Scientist: The target is a general stress protein from Emticicia: MENQEFKEIAQIIDSVKFGMLSTLGKGNKIHSRPMTTSQIEDNGYIWFFTSIETDLVKEISLKDSIQLSYAEPTDNVYISINGDAEIINNKAKKEELWTPLAKAWFPKGVDDPNLVLVKIKVNEAEVWDSGSNRILSLAKIVKAIFNSERFEADDDSHKVIKM

The starting design is an 85-residue minibinder: GKKSKKEKVRELFREFLKGKAIQFLQTQQRYDQYKEAYERNADKDITEEEKRKYLREAALELLKSFLKSFKRSFKKLLRKIAKLN

Here is the predicted structure of the unmutated complex.
């Protein structure tokens, strides 16, 4: 259905790496911060490392709807994502996703007691992508479909942190 | 005026290379940002050898990201050239 289009979006996000993640804060204010993407999975999930002590984690625990933006102006590529976020504290998943870049903020590594993952389920993605010097193309709305290989049979791979 | 196919291809390559040159400079700036963050957040006991290992690994990771972007953009360039009549 839309799996091939999502793979193209995933390749773009993987190369750009930095996104602006927006959450709904107190008083209906939107708070945004730069985030380094750890991984995007073909099944419609995007993962970030963060500290459990951030406002980001508190806000997601109260309201899980998020917006995530990526931009690479030199390639005229822009992506806007709506999704739902979940906080995950799972050592095996942290080890799988770990990159040297994360060490800049988490020098203790995967065993840092404050280190948690933000797991984002992509609900919709809009893509602007042009192969020319000028972008006039409007990308279609791409809706990520949750994979039929859901994690129902493997609860050990995920833990939900209750706030 | 009308441009030959050869001139159109040259222009596409030139613009592609300009974009990648800018992205490479941005990659260097990102490396400096990671270096500063690492130096700010690392334990005071960290050795120079550990610091150099981190910086090398971070540089390689950022270069891999740049190369993935380069490959994707180059494939798009080739498709545009193939569509020229």
């Amino acid at each position: 259905m839309e799996n091939q289009e999502f793979k193209e979006i995933a390749q773009i996000i993987d190369s750009v790496k930095f996104g602006m993640l927006s959450t709904l804060g107190k008083g209906n204010k939107i708070h945004s911060r730069p985030m380094t993407t750890s991984q995007i999975e073909d099944n419609g999930y995007i993962w970030f490392f963060t500290s459990i002590e951030t406002d980001l984690v508190k806000e997601i625990s109260l309201k899980d709807s998020i917006q995530l933006s990526y931009a690479e102006p030199t390639d005229n590529v822009y992506i806007s994502i709506n999704g739902d976020a979940e906080i995950i504290n799972n050592k095996a998943k942290k080890e799988e996703l770990w990159t040297p870049l994360a060490k800049a903020w988490f020098p203790k590594g995967v065993d840092d007691p404050n280190l948690v993952l933000v797991k984002i389920k992509v609900n919709e993605a809009e893509v602007w992508d042009s192969g020319s010097n000028r972008i006039l193309s409007l990308a279609k709305i791409v809706k990520a479909i949750f994979n039929s290989e859901r994690f129902e049979a493997d609860d050990d791979s995920h833990k939900v942190i209750k706030m | 005026g009308k441009k030959s196919k050869k001139e159109k291809v040259r222009e596409l390559f030139r613009e592609f290379l300009k974009g990648k040159a800018i992205q490479f400079l941005q990659t260097q700036q990102r490396y400096d940002q990671y270096k500063e963050a690492y130096e700010r957040n690392a334990d005071k006991d960290i050795t120079e050898e550990e610091k150099r290992k981190y910086l090398r690994e971070a540089a390689l990771e950022l270069l891999k990201s740049f190369l993935k972007s380069f490959k994707r953009s180059f494939k798009k360039l080739l498709r545009k050239i193939a569509k020229l009549n």

How does it sit?

Colleague: Every structure and binding effect here is predicted, and none is measured. Two binder helices lie across the target. Binder Y34, A37 and Y38 in helix 1, with Y54, E61 and L62 in helix 2, cover a largely hydrophobic target patch of F18, L101, K103, A104 and W105. Binder K20, Q23, K68, R72 and K76 meet an acidic target region of D14, E72, D75 and D129.

Scientist: Binder Y34 rests on target F18, L101 and W105 and hydrogen-bonds to T36. Is the Y34H mutant a tighter or looser binder?

Colleague: Neither; predicted affinity matches the parent sequence, which stays. Histidine loses the hydrogen bond but keeps the packing and adds target A104, so a smaller ring seems sufficient.

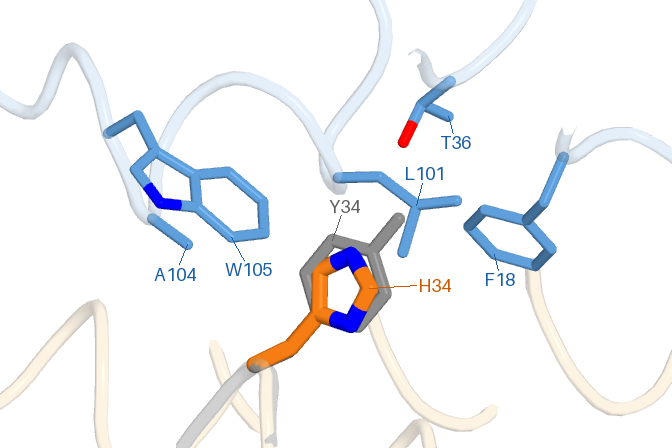
Y34H near target F18, L101 and W105, with the old side chain gray, the new one orange and target residues blue. Throughout, dashed lines are the polar contacts of just the one model drawn; only those that persist from model to model count as bonds in the text.

Scientist: Binder G19 grazes target T74, K68 pairs with target D14, and R72 contacts target I12, S15 and D75. What is your verdict on G19A+K68A+R72Y?

Colleague: Neutral; computed binding is flat, and none is kept. Both alanines make only marginal contact. Tyrosine stays against target I12 and hydrogen-bonds to D129, perhaps offsetting the lost salt bridges.

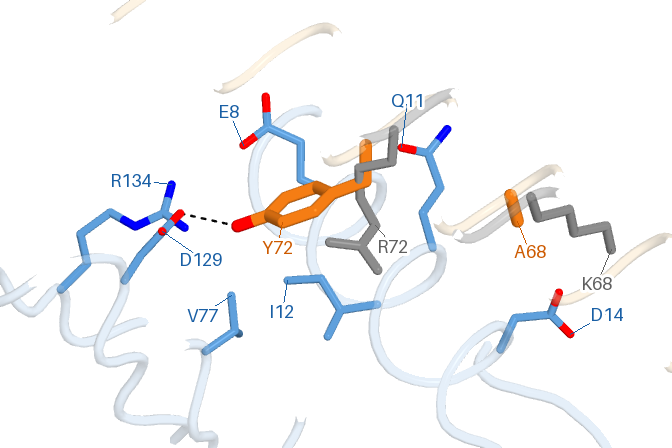
R72Y and K68A with target I12, D14 and D129.

Scientist: Binder Y54 lies against target K103 and A104. What would you expect from Y54D?

Colleague: Expect stronger binding, probably. Aspartate gives up target A104 but stays against K103 and forms a salt bridge with it. A negative charge likely suits that lysine better than a ring does. This becomes the parent sequence.

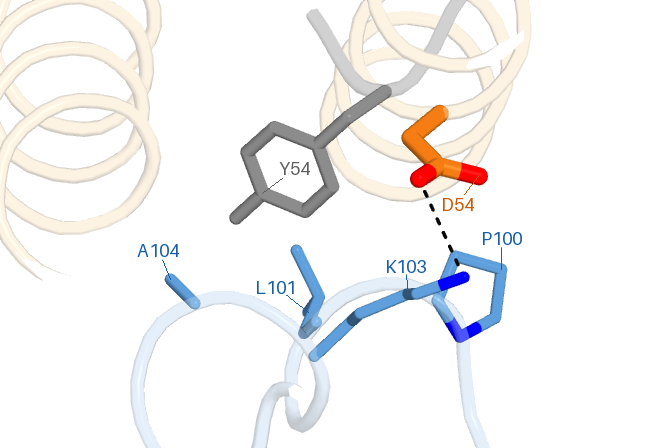
Y54D with target K103 and A104.

Scientist: In helix 2, binder S65 hydrogen-bonds to the backbone of target S15, while R72 touches target I12 and pairs with D75 and D129. Is S65A+R72Y tighter or looser?

Colleague: Neither, by prediction, so the parent sequence stands. Alanine meets target K17, and tyrosine lies on target I12, D75 and V77 while hydrogen-bonding to D129. New packing may balance the lost polar contacts.

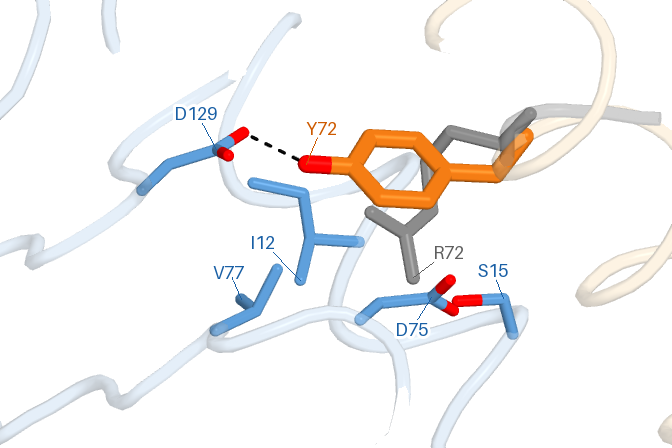
R72Y with target I12, D75, V77 and D129.

Scientist: Binder K20 forms a salt bridge with target D75, and Y38 covers target A104. How would you judge K20R+Y38V?

Colleague: Strongly unfavourable; predicted binding falls far, and the mutant is dropped. It cannot be placed reliably on the target, so contacts offer no explanation. Arginine preserves the charge, which makes losing the large ring the likelier cause.

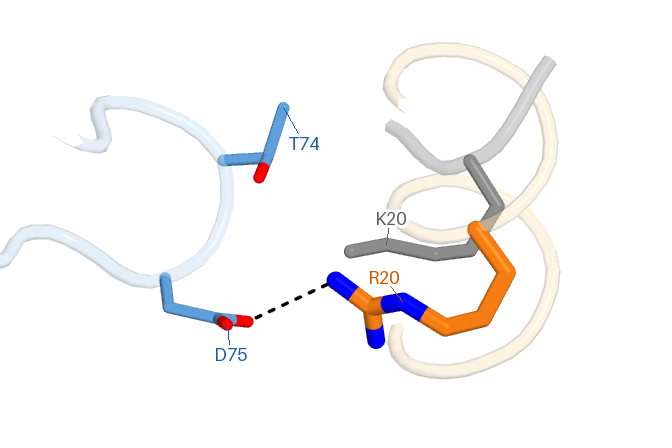
K20R with target T74 and D75.

Scientist: Binder Q23, in helix 1, hydrogen-bonds to target E72, T74 and D75. What should I expect from Q23K?

Colleague: Expect roughly unchanged binding. Lysine exchanges that network for a salt bridge with target E72, apparently an even trade. The parent sequence keeps glutamine.

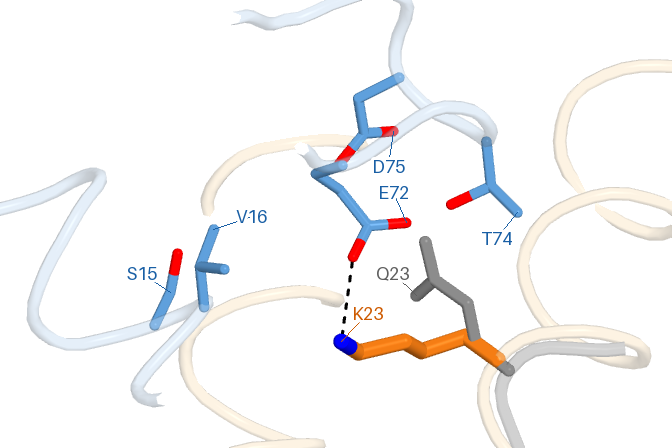
Q23K with target E72, T74 and D75.

Scientist: Binder Q26, in helix 1, only brushes target E72, and S65 bonds to the backbone of target S15. Does Q26R+S65V bind more tightly or more loosely?

Colleague: More tightly, as modelled, and both substitutions carry forward. Arginine forms a salt bridge with target E72, and valine rests against target K17. Charge pairing, packing on the lysine's hydrocarbon stem, or both could be responsible.

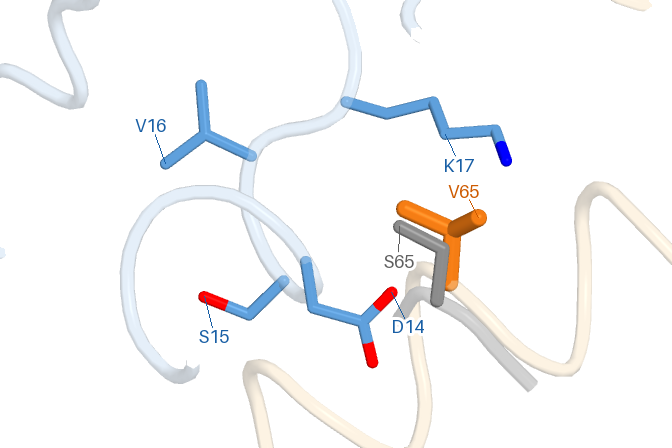
S65V with target S15 and K17.

Scientist: Binder R30, in helix 1, leans on target F18, while A42, in the loop, has no lasting contact. What is the verdict on R30K+A42V?

Colleague: Neutral; predicted binding is level, and the parent sequence is unchanged. Lysine keeps the contact with target F18, and valine reaches target P107, an addition that seems to count for little here.

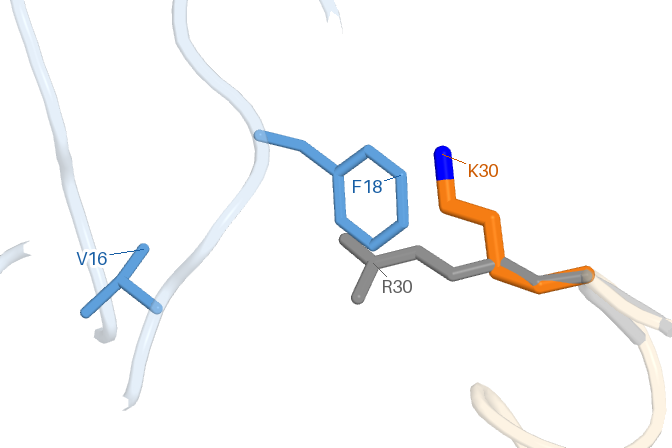
R30K with target V16 and F18.

Scientist: Binder A37 touches target W105, A42 has no steady partner, and A58, in helix 2, skims target P100 and L101. What would A37T+A42V+A58I do?

Colleague: Expect stronger binding; all three join the parent sequence. Threonine contacts target A104 and W105, valine meets P107, and isoleucine reaches A104. Larger side chains probably fill space around this hydrophobic patch, though no single substitution can take the credit.

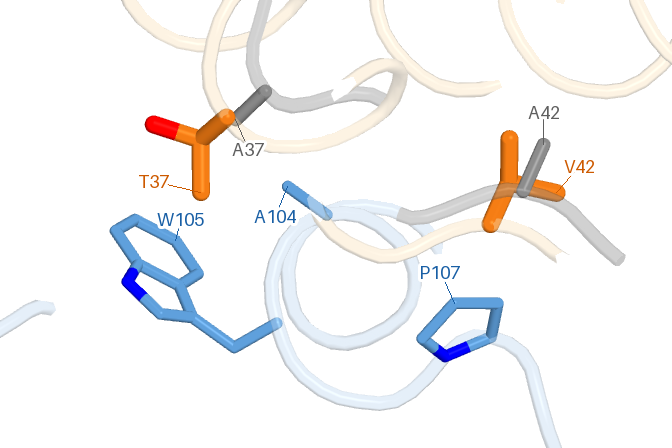
A37T and A42V with target A104, W105 and P107.

Scientist: Binder E61 lies on target P100 and L101, R72 touches target I12, and both R72 and K76 pair with target D129. Is E61R+R72I+K76R tighter or looser?

Colleague: Looser, by prediction, so it is set aside. Binder R76 keeps its salt bridge, but I72 hardly reaches the target, and K20 loses target D75. Binder R61 still touches target L101 but approaches the positive K17. Repulsion and lost charge pairing may both contribute.

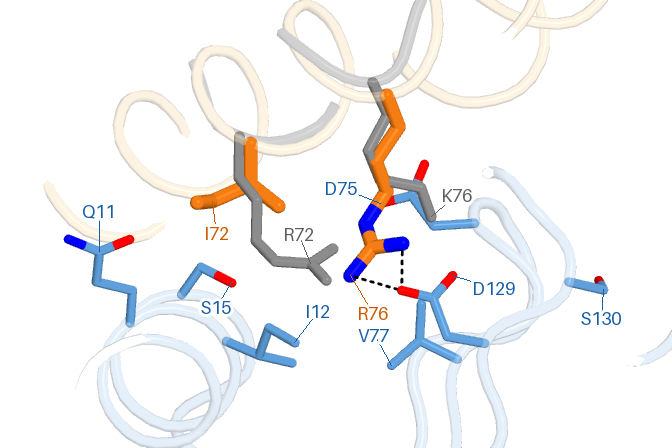
K76R and R72I with target Q11, S15 and D129.

Scientist: Binder Y38 and I58 both press on target A104, and E61 on target P100 and L101. How do you rate Y38H+I58T+E61D?

Colleague: Very unfavourable; computed binding drops sharply, and nothing is kept. Histidine and threonine only graze the patch, and aspartate has no stable contact. These smaller, polar side chains likely leave the hydrophobic surface poorly covered.

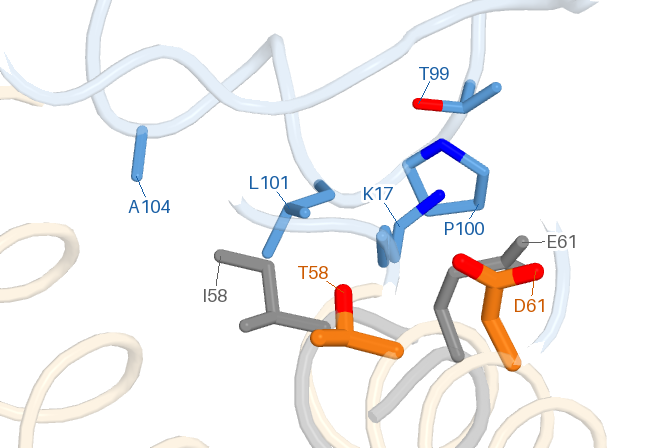
E61D and I58T with target P100, L101 and A104.

Scientist: Binder Y38 sits on target A104, E61 on target P100 and L101, and L62 on target L101. What do you expect of Y38F+E61D+L62A?

Colleague: Expect much weaker binding, so the parent sequence stays. Phenylalanine contacts target A104 and P107, and aspartate retains the glutamate's partners, but alanine scarcely reaches L101. Losing leucine's bulk is a plausible cause, though the other substitutions cannot be excluded.

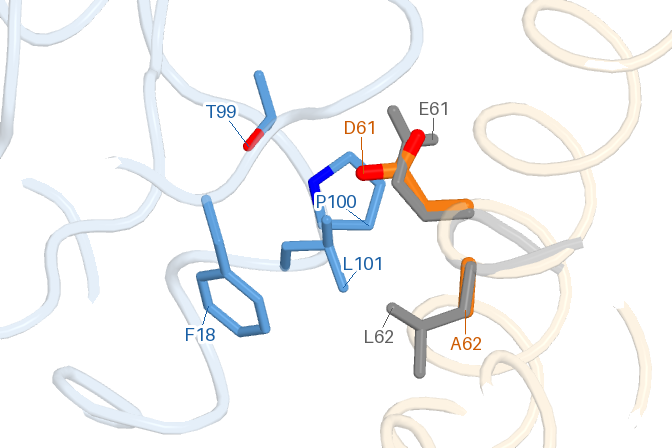
E61D and L62A with target F18, P100 and L101.

Scientist: Binder R30 touches target F18, and Y34 contacts target F18, T36, L101, A104 and W105. Binder E50, in helix 2, has no regular partner. Is R30K+Y34L+E50K tighter or looser?

Colleague: Tighter in the prediction, and it becomes the parent sequence. Binder K30 keeps target F18, and L34 keeps only target A104 and W105. Nearby, binder Y38 gains a backbone hydrogen bond to target A104 and packing against P107, so leucine may let its neighbours settle closer. Yet binder K50 sits near the like-charged target K103, and the contacts explain the gain only partly.

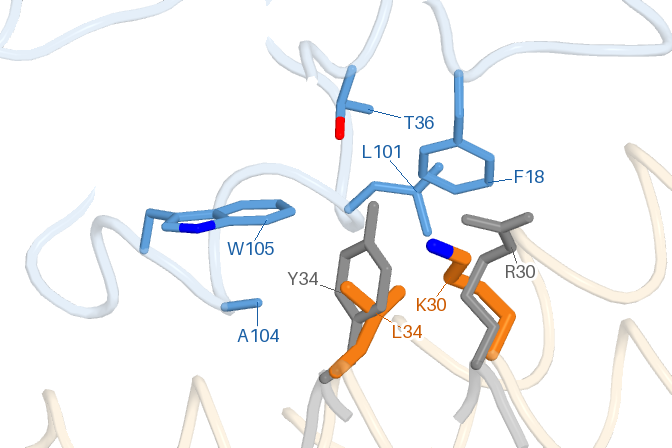
Y34L and R30K with target F18, A104 and W105.

Scientist: Binder D54 pairs with target K103, V65 rests on target K17, and S69, also in helix 2, brushes target S15 and D75. Your verdict on D54F+V65L+S69N?

Colleague: Unfavourable; predicted binding goes down a long way, and the mutant is discarded. Phenylalanine lies on target K103 and A104, leucine on S15, K17 and F18, and asparagine on S15. The extra packing apparently cannot replace the salt bridge, which agrees with Y54D, although this mutant doesn't isolate that loss.

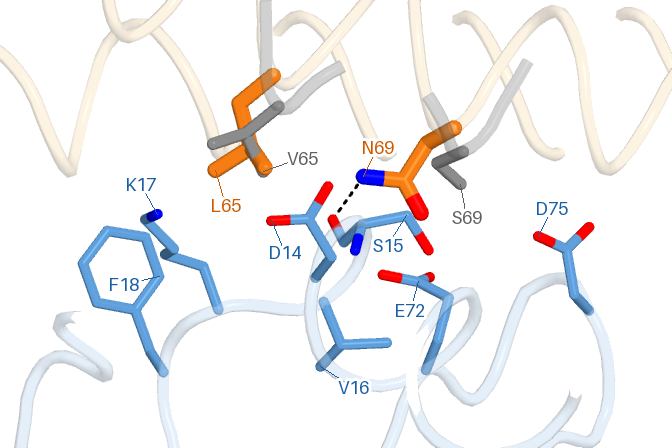
V65L and S69N with target S15, K17 and F18.

Scientist: Binder L34 covers target A104 and W105, R72 meets target I12 and D75, and R79, in helix 2, makes no steady contact. What would you expect from L34G+R72S+R79Q?

Colleague: Expect far weaker binding; the parent sequence is retained. Glycine just grazes target A104, and neither serine nor glutamine holds a contact. Stripping side chains from both the hydrophobic and acidic regions probably hurts, and glycine may also destabilise helix 1.

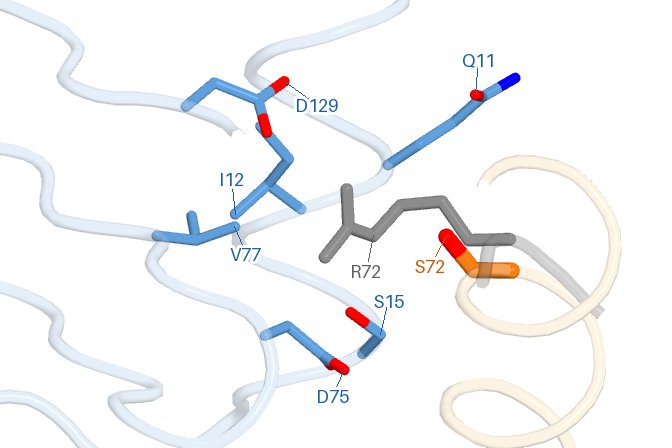
R72S with target I12, D75 and D129.

Scientist: Binder Q23 hydrogen-bonds to target E72, R26 now only skims target E72, P73 and T74, and I58 lies against target K103 and A104. Is Q23S+R26Q+I58A tighter or looser?

Colleague: Much looser, as computed, so it is not kept. Serine bonds to target T74 instead, glutamine has no lasting contact, and alanine hardly reaches the patch. Binder L34 also loses target W105, and Y38 loses target P107. Isoleucine may support that whole cluster, but the helix 1 substitutions could contribute too.

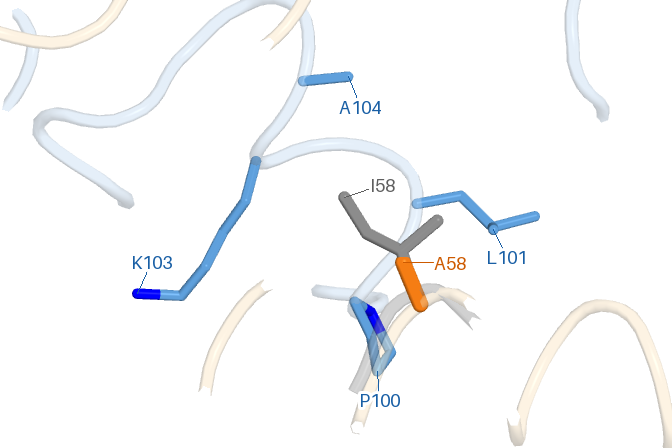
I58A with target P100, L101, K103 and A104.

Scientist: Binder K20 pairs with target D75, K68 touches target D14 and S15, and K76 bonds with target D75, D129 and S130. How would you judge K20R+K68R+K76A?

Colleague: Neutral; modelled binding is flat, and the parent sequence stands. Both arginines keep the lysines' partners, and binder R68 adds a hydrogen bond to the backbone of target D14, though it nears the positive K17. Alanine loses its contacts, which seem dispensable or compensated. Tolerance of K20R here points to Y38V as the problem in K20R+Y38V.

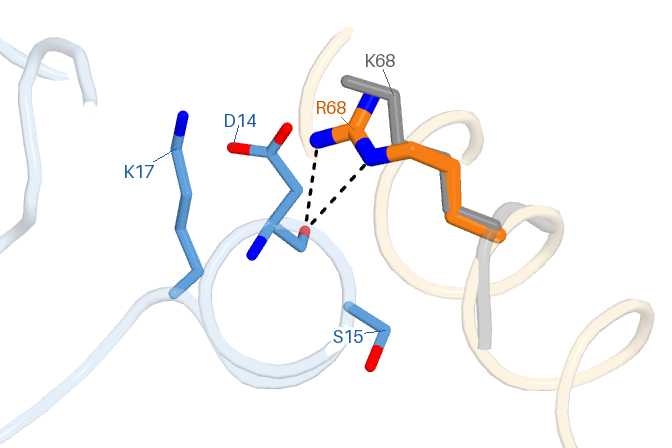
K68R with target D14, S15 and K17.

Scientist: Which design is best overall?

Colleague: The one carrying Q26R+R30K+Y34L+A37T+A42V+E50K+Y54D+A58I+S65V. It is predicted to bind far better than the start, with a confidently modelled interface. Its sequence is: GKKSKKEKVRELFREFLKGKAIQFLRTQQKYDQLKETYERNVDKDITEEKKRKDLREIALELLKVFLKSFKRSFKKLLRKIAKLN

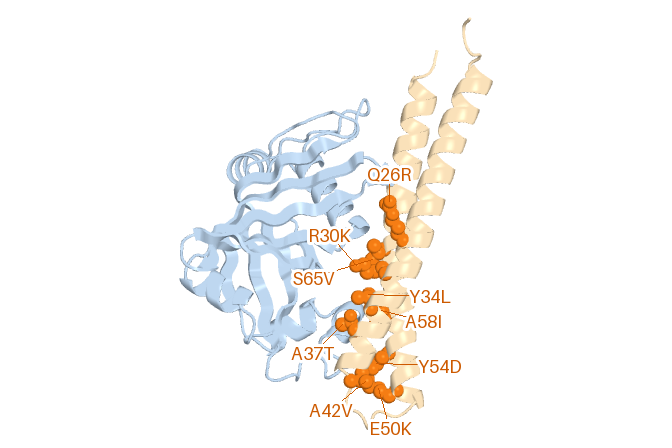
The whole final complex, with the target pale blue, the binder pale orange and side chains that differ from the start as orange spheres.

Scientist: So what does this target want from a binder?

Colleague: The predictions favour close coverage of target L101, A104, W105 and P107. Binder L34, T37, Y38, V42, I58 and L62 supply it with mostly nonpolar, medium-sized side chains and a ring at 38, while N41 hydrogen-bonds to the target backbone. Position 34 need not be aromatic. The clearest single preference is for aspartate at binder 54, facing target K103.

At the acidic region, they favour long basic or polar side chains, such as binder K20, Q23, R26 and R72, with valine at 65 against target K17. This side is more forgiving, tolerating lysine at 23 and, in combinations, tyrosine at 72 or alanine at 76.

They disfavour mutants that shrink binder 38, 58 or 62, put glycine at 34, remove the acid at 54, replace E61, or leave 72 too short to reach. Those warnings all come from combined substitutions, so each position's share remains an inference.